The surface covered by this nanobody, on a bacterial single-stranded DNA-binding protein, consisted of a short helix and the edge of a neighbouring β-strand. Hydrophobic side chains lay between the two, bordered by charged residues. All structures and changes in binding described here came from computation, not experiment.

Target sequence: MLNKAELIGRLGADPEIRYTQNETPVAVFSLATNEQWKDQNGETKERTEWHRIVAWDKLAKICEDYLNKGKLVYVEGPLRTRSWEDKEGVTRRVTEVVARTIKMLDRAGDSGKEDVPPPVEEDIPF

Starting nanobody sequence: QVQLQESGGGLVQAGGSLRLSCATSTHSLGRYLMAWFRQAPGKEREFVAVLGGSKGRTDYANSVKNRFTISRDNAKNTVYLQMNSLKPEDTAVYYCAAYDVYEVTADSKYDYNWGQGTQVTVSS

The two are predicted to dock like this:
């Protein structure tokens, strides 16, 4: 069976590094992908889709050391959907890409920063 | 494939200092996780120091912590290992290693590219 997403986009913020109880590093970041089209009035419209990326172990340390807000990357890996209940008892769900391969597409030192913040879902448990 | 050439090894008295250099063939040193390893006769190659990231994060083997400093000069595309307070047990061939971080996978190992090595001998 196949479970794989491939994305090219820019980081919305620096990766967040966390550690599990077993001290396994995990990096989490949001990746923006943009789409443009013209509407019926000829006006350019734009949509940004946000993707939650999770990287483990070696990849997590690479994300911490080499990725920052605005970096252009290719990411591939399986999709994972997790569920939990928030404080109000509402079921929350998140779909993540668990990175298997990351390619950096900017040259070292290049910056393509964006000011658009990622969506607010900051209380996602690991 | 990046080429690496170490230099600066030699004979030094215990307590002395030495600086190793690793000239690289790249013009984009920040593309690589750079490391030093060493191998004493009859022993396995062991980790010494690593430097990577745009912030220049470093880490060291416990045996060299606070005595050795890894650094880089991006203008010269060169990585250094400053070795202070040298001990006879630091005697080894020292290797420069590079790992290309612009394409990384979830493998458990870094597939380093290696230099030829430079001998460091610390006398009593």
């Amino acid at each position: 069976m196949l479970n794989k997403a491939e994305l090219i986009g820019r980081l919305g913020a620096d990766p967040e590094i966390r550690y599990t109880q077993n001290e396994t590093p995990v990096a989490v970041f949001s990746l923006a992908t943009n789409e443009q089209w013209k509407d019926q009035n000829g006006e350019t419209k734009e949509r940004t889709e946000w993707h939650r990326i999770v990287a483990w172990d070696k990849l997590a340390k690479i994300c911490e050391d080499y990725l920052n807000k605005g970096k252009l990357v290719y990411v591939e890996g399986p999709l994972r959907t997790r569920s939990w209940e928030d404080k109000e008892g509402v079921t929350r769900r998140v779909t993540e890409v668990v990175a298997r391969t990351i390619k950096m597409l900017d040259r070292a030192g290049d910056s393509g920063k964006e000011d658009v913040p990622p969506p607010v879902e900051e209380d996602i448990p690991f | 494939q990046v080429q690496l050439q170490e230099s600066g090894g030699g004979l030094v008295q215990a307590g002395g200092s030495l600086r190793l250099s690793c000239a690289t063939s790249t013009h984009s040193l920040g593309r690589y996780l750079m490391a030093w390893f060493r191998q004493a006769p009859g022993k396995e190659r062991e980790f010494v120091a690593v430097l990577g990231g745009s912030k220049g994060r470093t880490d060291y083997a416990n045996s060299v912590k606070n005595r050795f400093t890894i650094s880089r000069d991006n203008a010269k595309n060169t990585v250094y290992l400053q070795m202070n307070s040298l001990k006879p047990e630091d005697t080894a061939v020292y290797y420069c290693a590079a790992y290309d971080v612009y394409e990384v996978t979830a493998d458990s190992k870094y597939d380093y590219n290696w230099g030829q090595g430079t001998q460091v001998t610390v006398s009593s």

Residues are numbered sequentially along each chain, not by an antibody scheme. Initially, the binder's CDR3 paired with the target strand through backbone hydrogen bonds to Arg100, Ile102 and Met104, while CDR2 met the helix at Glu64, Asp65 and Tyr66. Each trial edited the binder and was compared with the parent, the best design up to that point.

Trial 1 changed Tyr102 to Phe and Ala106 to Thr, and was predicted to impair binding. These CDR3 residues had packed against the target's Met104 and Arg100, respectively, and bonded to their backbones. One edit removed a hydroxyl and the other added one, but the variant had no reliable pose to show which mattered.

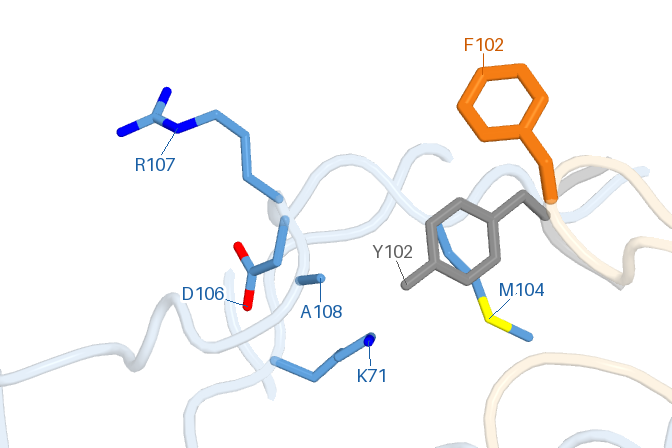
Tyr102 to Phe near target Lys71, Met104 and Arg107, with the old side chain gray, the new one orange and target residues blue. In every panel, a dashed line is a polar contact in that particular model; the text goes by what most predictions agree on, which may be fewer bonds.

In trial 2, Ser54 to Asp with Lys55 to Asp was strongly disfavored by the calculation. Ser54 had shared a backbone hydrogen bond with the target's Asp65, and Lys55 had grazed Glu64 and Asp65. No dependable pose emerged, but two new carboxylates would plausibly be repelled by this acidic patch.

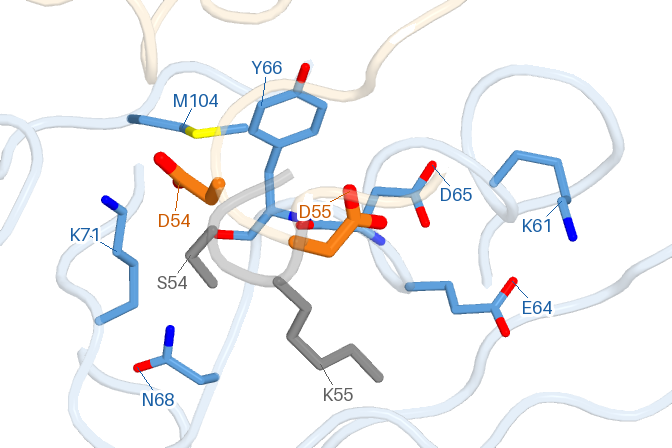
Ser54 to Asp and Lys55 to Asp, overlaid on the parent's pose near target Glu64, Asp65 and Tyr66.

Trial 3, Val104 to Ile, was predicted to bind worse. The valine had nestled against the target's Leu59, Ile62 and Ile102 while bonding to the Ile102 backbone. The variant could not be placed with confidence, though the result suggested little room for even one more carbon.

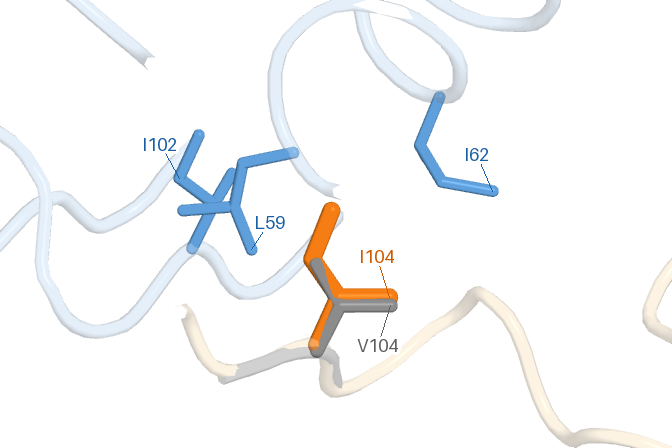
Val104 to Ile beside target Leu59, Ile62 and Ile102.

Trial 4 combined Gly52 to Leu with Arg57 to Tyr, and the calculation disfavored it. Gly52 had only brushed the helix, whereas Arg57 had formed salt bridges with the target's Glu64 and Asp65, despite lying near Lys61. Losing that charge pairing was a likely cost, although the pose was uncertain and the leucine may have contributed.

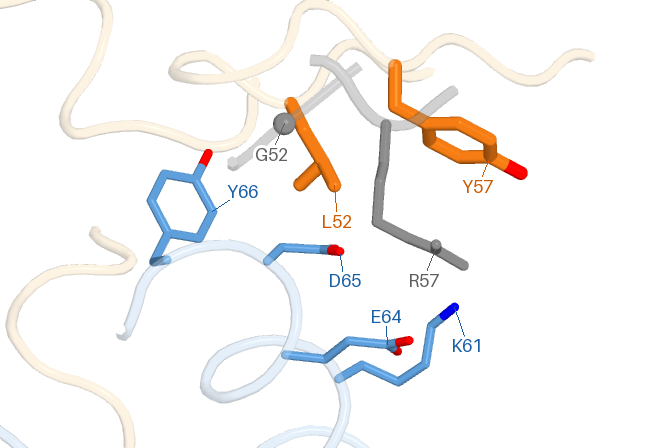
Gly52 to Leu and Arg57 to Tyr near target Lys61, Glu64, Asp65 and Tyr66.

In trial 5, Gly52 to His and Ala106 to Val were together predicted to improve binding. Where glycine had offered almost nothing, histidine packed against the target's Asp65 and Tyr66 and hydrogen-bonded to Asp65. Val106 preserved the contacts with Arg100 and also reached Leu59, while the binder's Lys55 gained a bond to the backbone of target Leu67. Either edit may have helped by filling unused space, and both passed into the new parent.

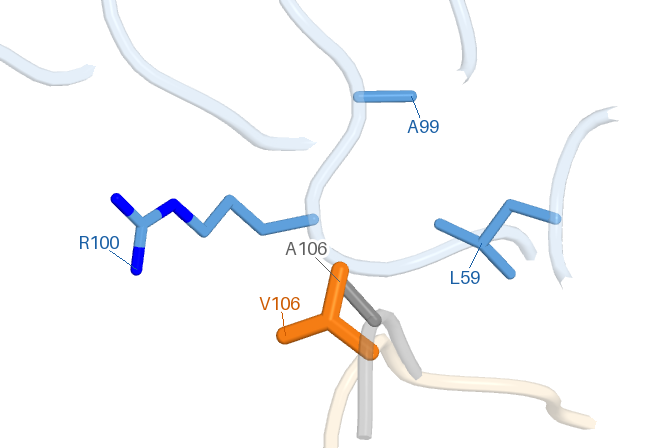
Ala106 to Val beside target Leu59, Ala99 and Arg100.

Trial 6 changed Gly53 to Arg and Tyr102 to Lys, and was predicted to bind far worse. The original residues had made backbone hydrogen bonds to the target's Tyr66 and Met104, respectively. With no trustworthy pose, the cause remained open: arginine may have crowded the helix, or lysine may have suited the strand less well than a ring.

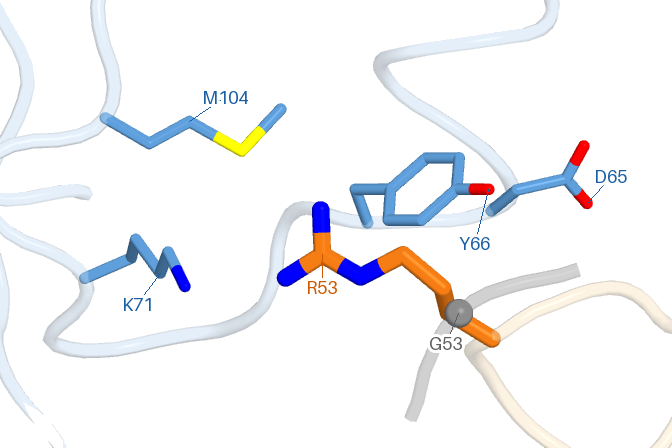
Gly53 to Arg, overlaid on the parent's pose near target Asp65, Tyr66 and Lys71.

The calculation heavily disfavored trial 7, His52 to Tyr with Lys55 to Leu. His52 had hydrogen-bonded to the target's Asp65, and Lys55 to the backbone at Glu64 and Leu67. The new arrangement was unresolved, but leucine cannot donate side-chain hydrogen bonds to the exposed carbonyls at a helix end, and tyrosine may have been too long.

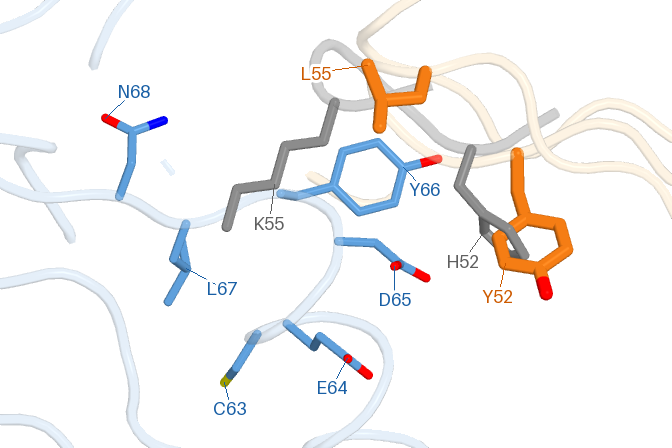
His52 to Tyr and Lys55 to Leu near target Glu64, Asp65, Tyr66 and Leu67.

Trial 8 paired His52 to Lys with Val104 to Ile and was predicted to impair binding severely. It replaced both the ring against the target's Asp65 and Tyr66 and the valine against Leu59 and Ile62, leaving no convincing pose. Isoleucine had already been disfavored alone, so the lysine's share was unclear.

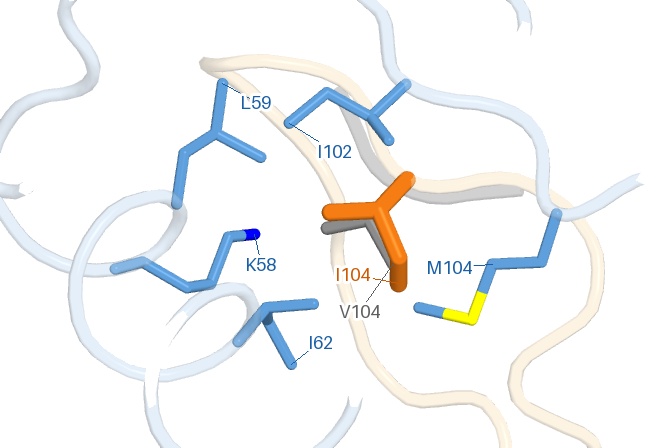
Val104 to Ile, overlaid on the parent's pose near target Leu59, Ile62 and Ile102.

Trial 9, Val101 to Met, was predicted to improve binding greatly. Valine had touched the target's Ile62, Tyr66 and Met104; methionine kept only the first two, while the binder's Tyr102 gained packing on Lys103 and Leu105. The flexible, unbranched side chain perhaps fitted the helix better and let its neighbour settle along the strand. This variant became the parent.

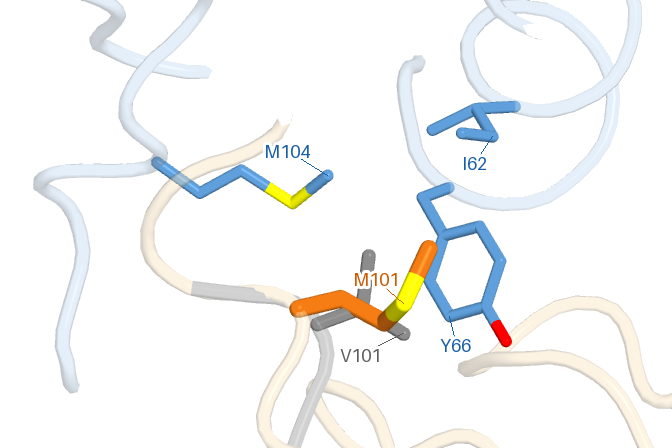
Val101 to Met beside target Ile62, Tyr66 and Met104.

In trial 10, Val106 to Leu was predicted to bind much worse. Leucine packed on the target's Leu59 but lost valine's packing and backbone bond with Arg100. Its greater reach may have pried apart this end of the strand pairing, and a new contact between binder Ser28 and target Ala108 did not compensate.

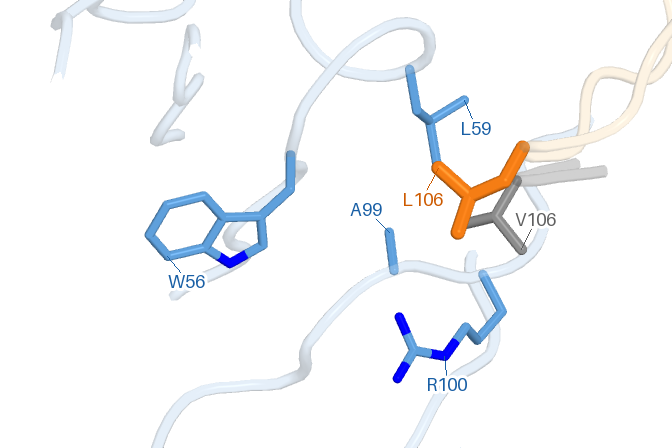
Val106 to Leu beside target Trp56, Leu59 and Arg100.

Trial 11, Arg31 to Trp with Ser108 to Ile, was favored by the calculation. In CDR1, arginine had scarcely met the target, but the broad tryptophan ring lay against Lys71, Met104, Asp106 and Arg107. Ile108 traded serine's backbone hydrogen bond to target Lys58 for packing on Lys58 and Ile62. The binder's Asp100 also gained a salt bridge to Arg107, while His52 lost a hydrogen bond to Tyr66. Added nonpolar contact at either site could explain the gain, and both edits were carried forward.

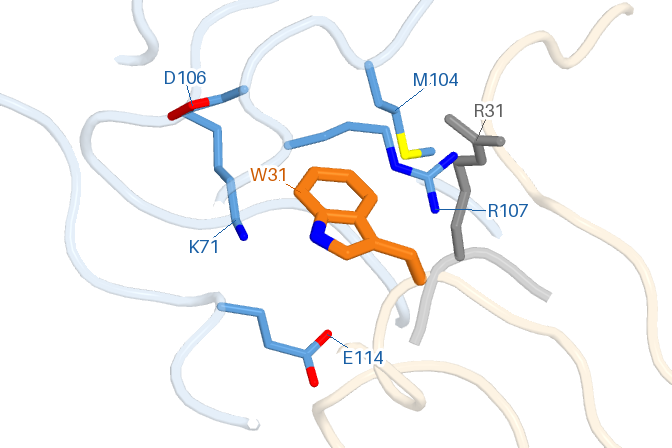
Arg31 to Trp near target Lys71, Met104, Asp106 and Arg107.

Trial 12 returned Trp31 to Arg and changed Gly53 to Ser, leaving predicted binding about the same. The tryptophan's packing, the Asp100 salt bridge and the backbone bond from position 53 to target Tyr66 disappeared. In exchange, the binder's His52 and Ser54 gained contacts with Tyr66, and Val104 with target Met104. Either these changes balanced or the tryptophan mattered less than its contacts implied. The parent was retained.

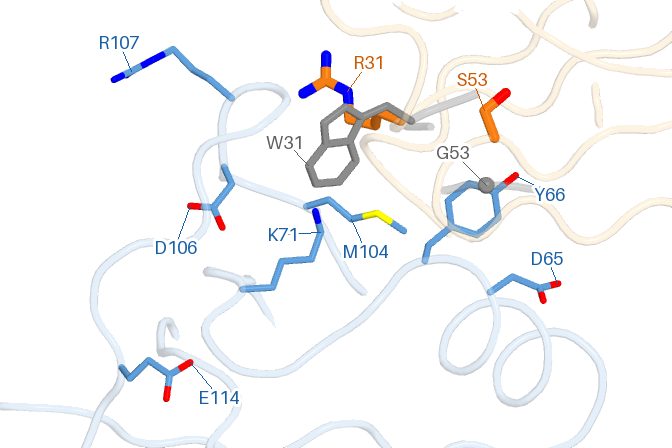
Trp31 to Arg and Gly53 to Ser near target Tyr66, Lys71, Met104 and Arg107.

In trial 13, Tyr32 to Phe with Glu103 to Leu was predicted to impair binding. Either ring at position 32 only skimmed the target's Tyr66 and Arg107. Leu103 kept the glutamate's packing on Lys103 but lost Thr101. Removing a negative charge beside that lysine may also have hurt, although the edits were not tested separately.

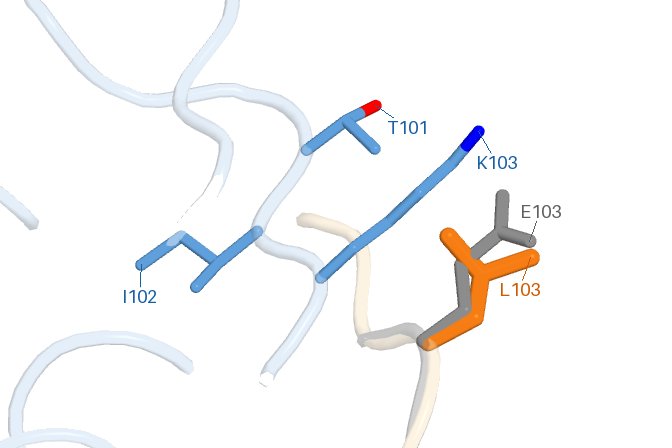
Glu103 to Leu beside target Thr101, Ile102 and Lys103.

Trial 14, His27 to Arg with Gly30 to Arg, made no appreciable difference to predicted binding. Position 27 had no lasting target contact before or after, and position 30 remained at the fringe of Tyr66. The added charges apparently found no steady partners, while the binder's Arg57 lost its packing on Asp65. Neither edit was kept.

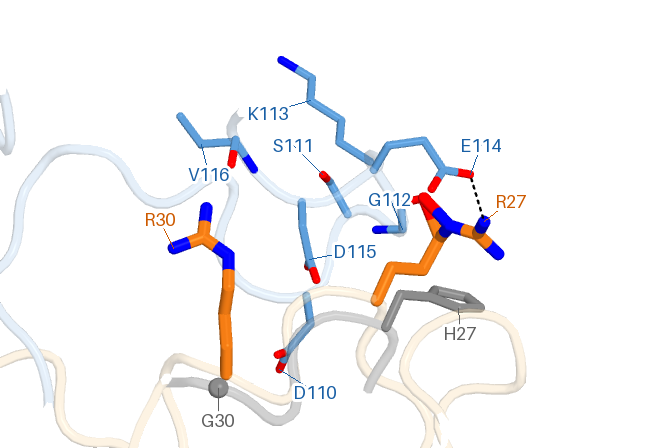
His27 to Arg and Gly30 to Arg, with target residues Asp110 through Val116.

Trial 15, Val104 to Tyr, was predicted to bind far worse. Tyrosine still touched the target's Leu59 and Ile62 and kept the backbone bond to Ile102, but no longer packed on that residue. Despite new helix contacts elsewhere, the binder's Trp31, Tyr102 and Thr105 lost packing on Met104, Lys103 and Thr101, respectively. The bulky ring probably pushed the binder away from the strand.

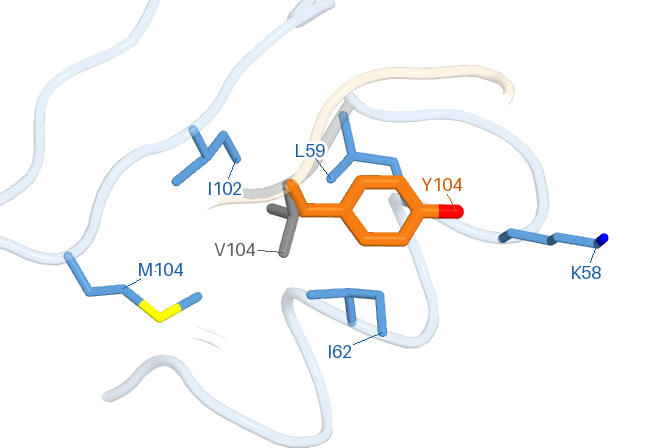
Val104 to Tyr beside target Leu59, Ile62 and Ile102.

The best design was therefore that of trial 11, carrying Arg31 to Trp, Gly52 to His, Val101 to Met, Ala106 to Val and Ser108 to Ile. It had a confidently modelled interface and was predicted to bind far better than the starting nanobody.

Final sequence: QVQLQESGGGLVQAGGSLRLSCATSTHSLGWYLMAWFRQAPGKEREFVAVLHGSKGRTDYANSVKNRFTISRDNAKNTVYLQMNSLKPEDTAVYYCAAYDMYEVTVDIKYDYNWGQGTQVTVSS

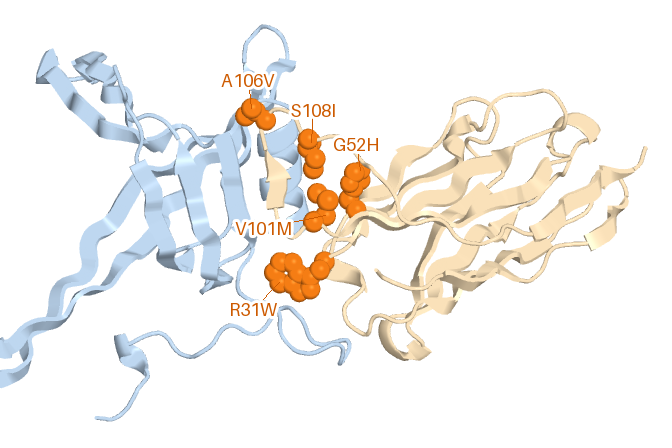
The final complex, with the target pale blue, the binder pale orange and side chains that differ from the start as orange spheres.

Overall, the predictions favored a CDR3 that paired its backbone with the target's Arg100, Ile102 and Met104 and carried closely fitted hydrophobic side chains. Methionine at binder position 101, against Ile62 and Tyr66, gave the clearest gain. Positions 104 and 106 favored compact valines, and larger replacements were disfavored at both. Ile108 and Trp31 extended the packing, though neither was shown to help alone.

At the acidic end of the helix, the calculations favored designs with hydrogen-bond donors and positive charge in CDR2: His52, Lys55 and Arg57. On the evidence of paired edits, acidic residues at 54 and 55 were best avoided, as was giving up Tyr102 or Glu103 along the strand. Extra positive charge at the rim of CDR1 brought no predicted benefit.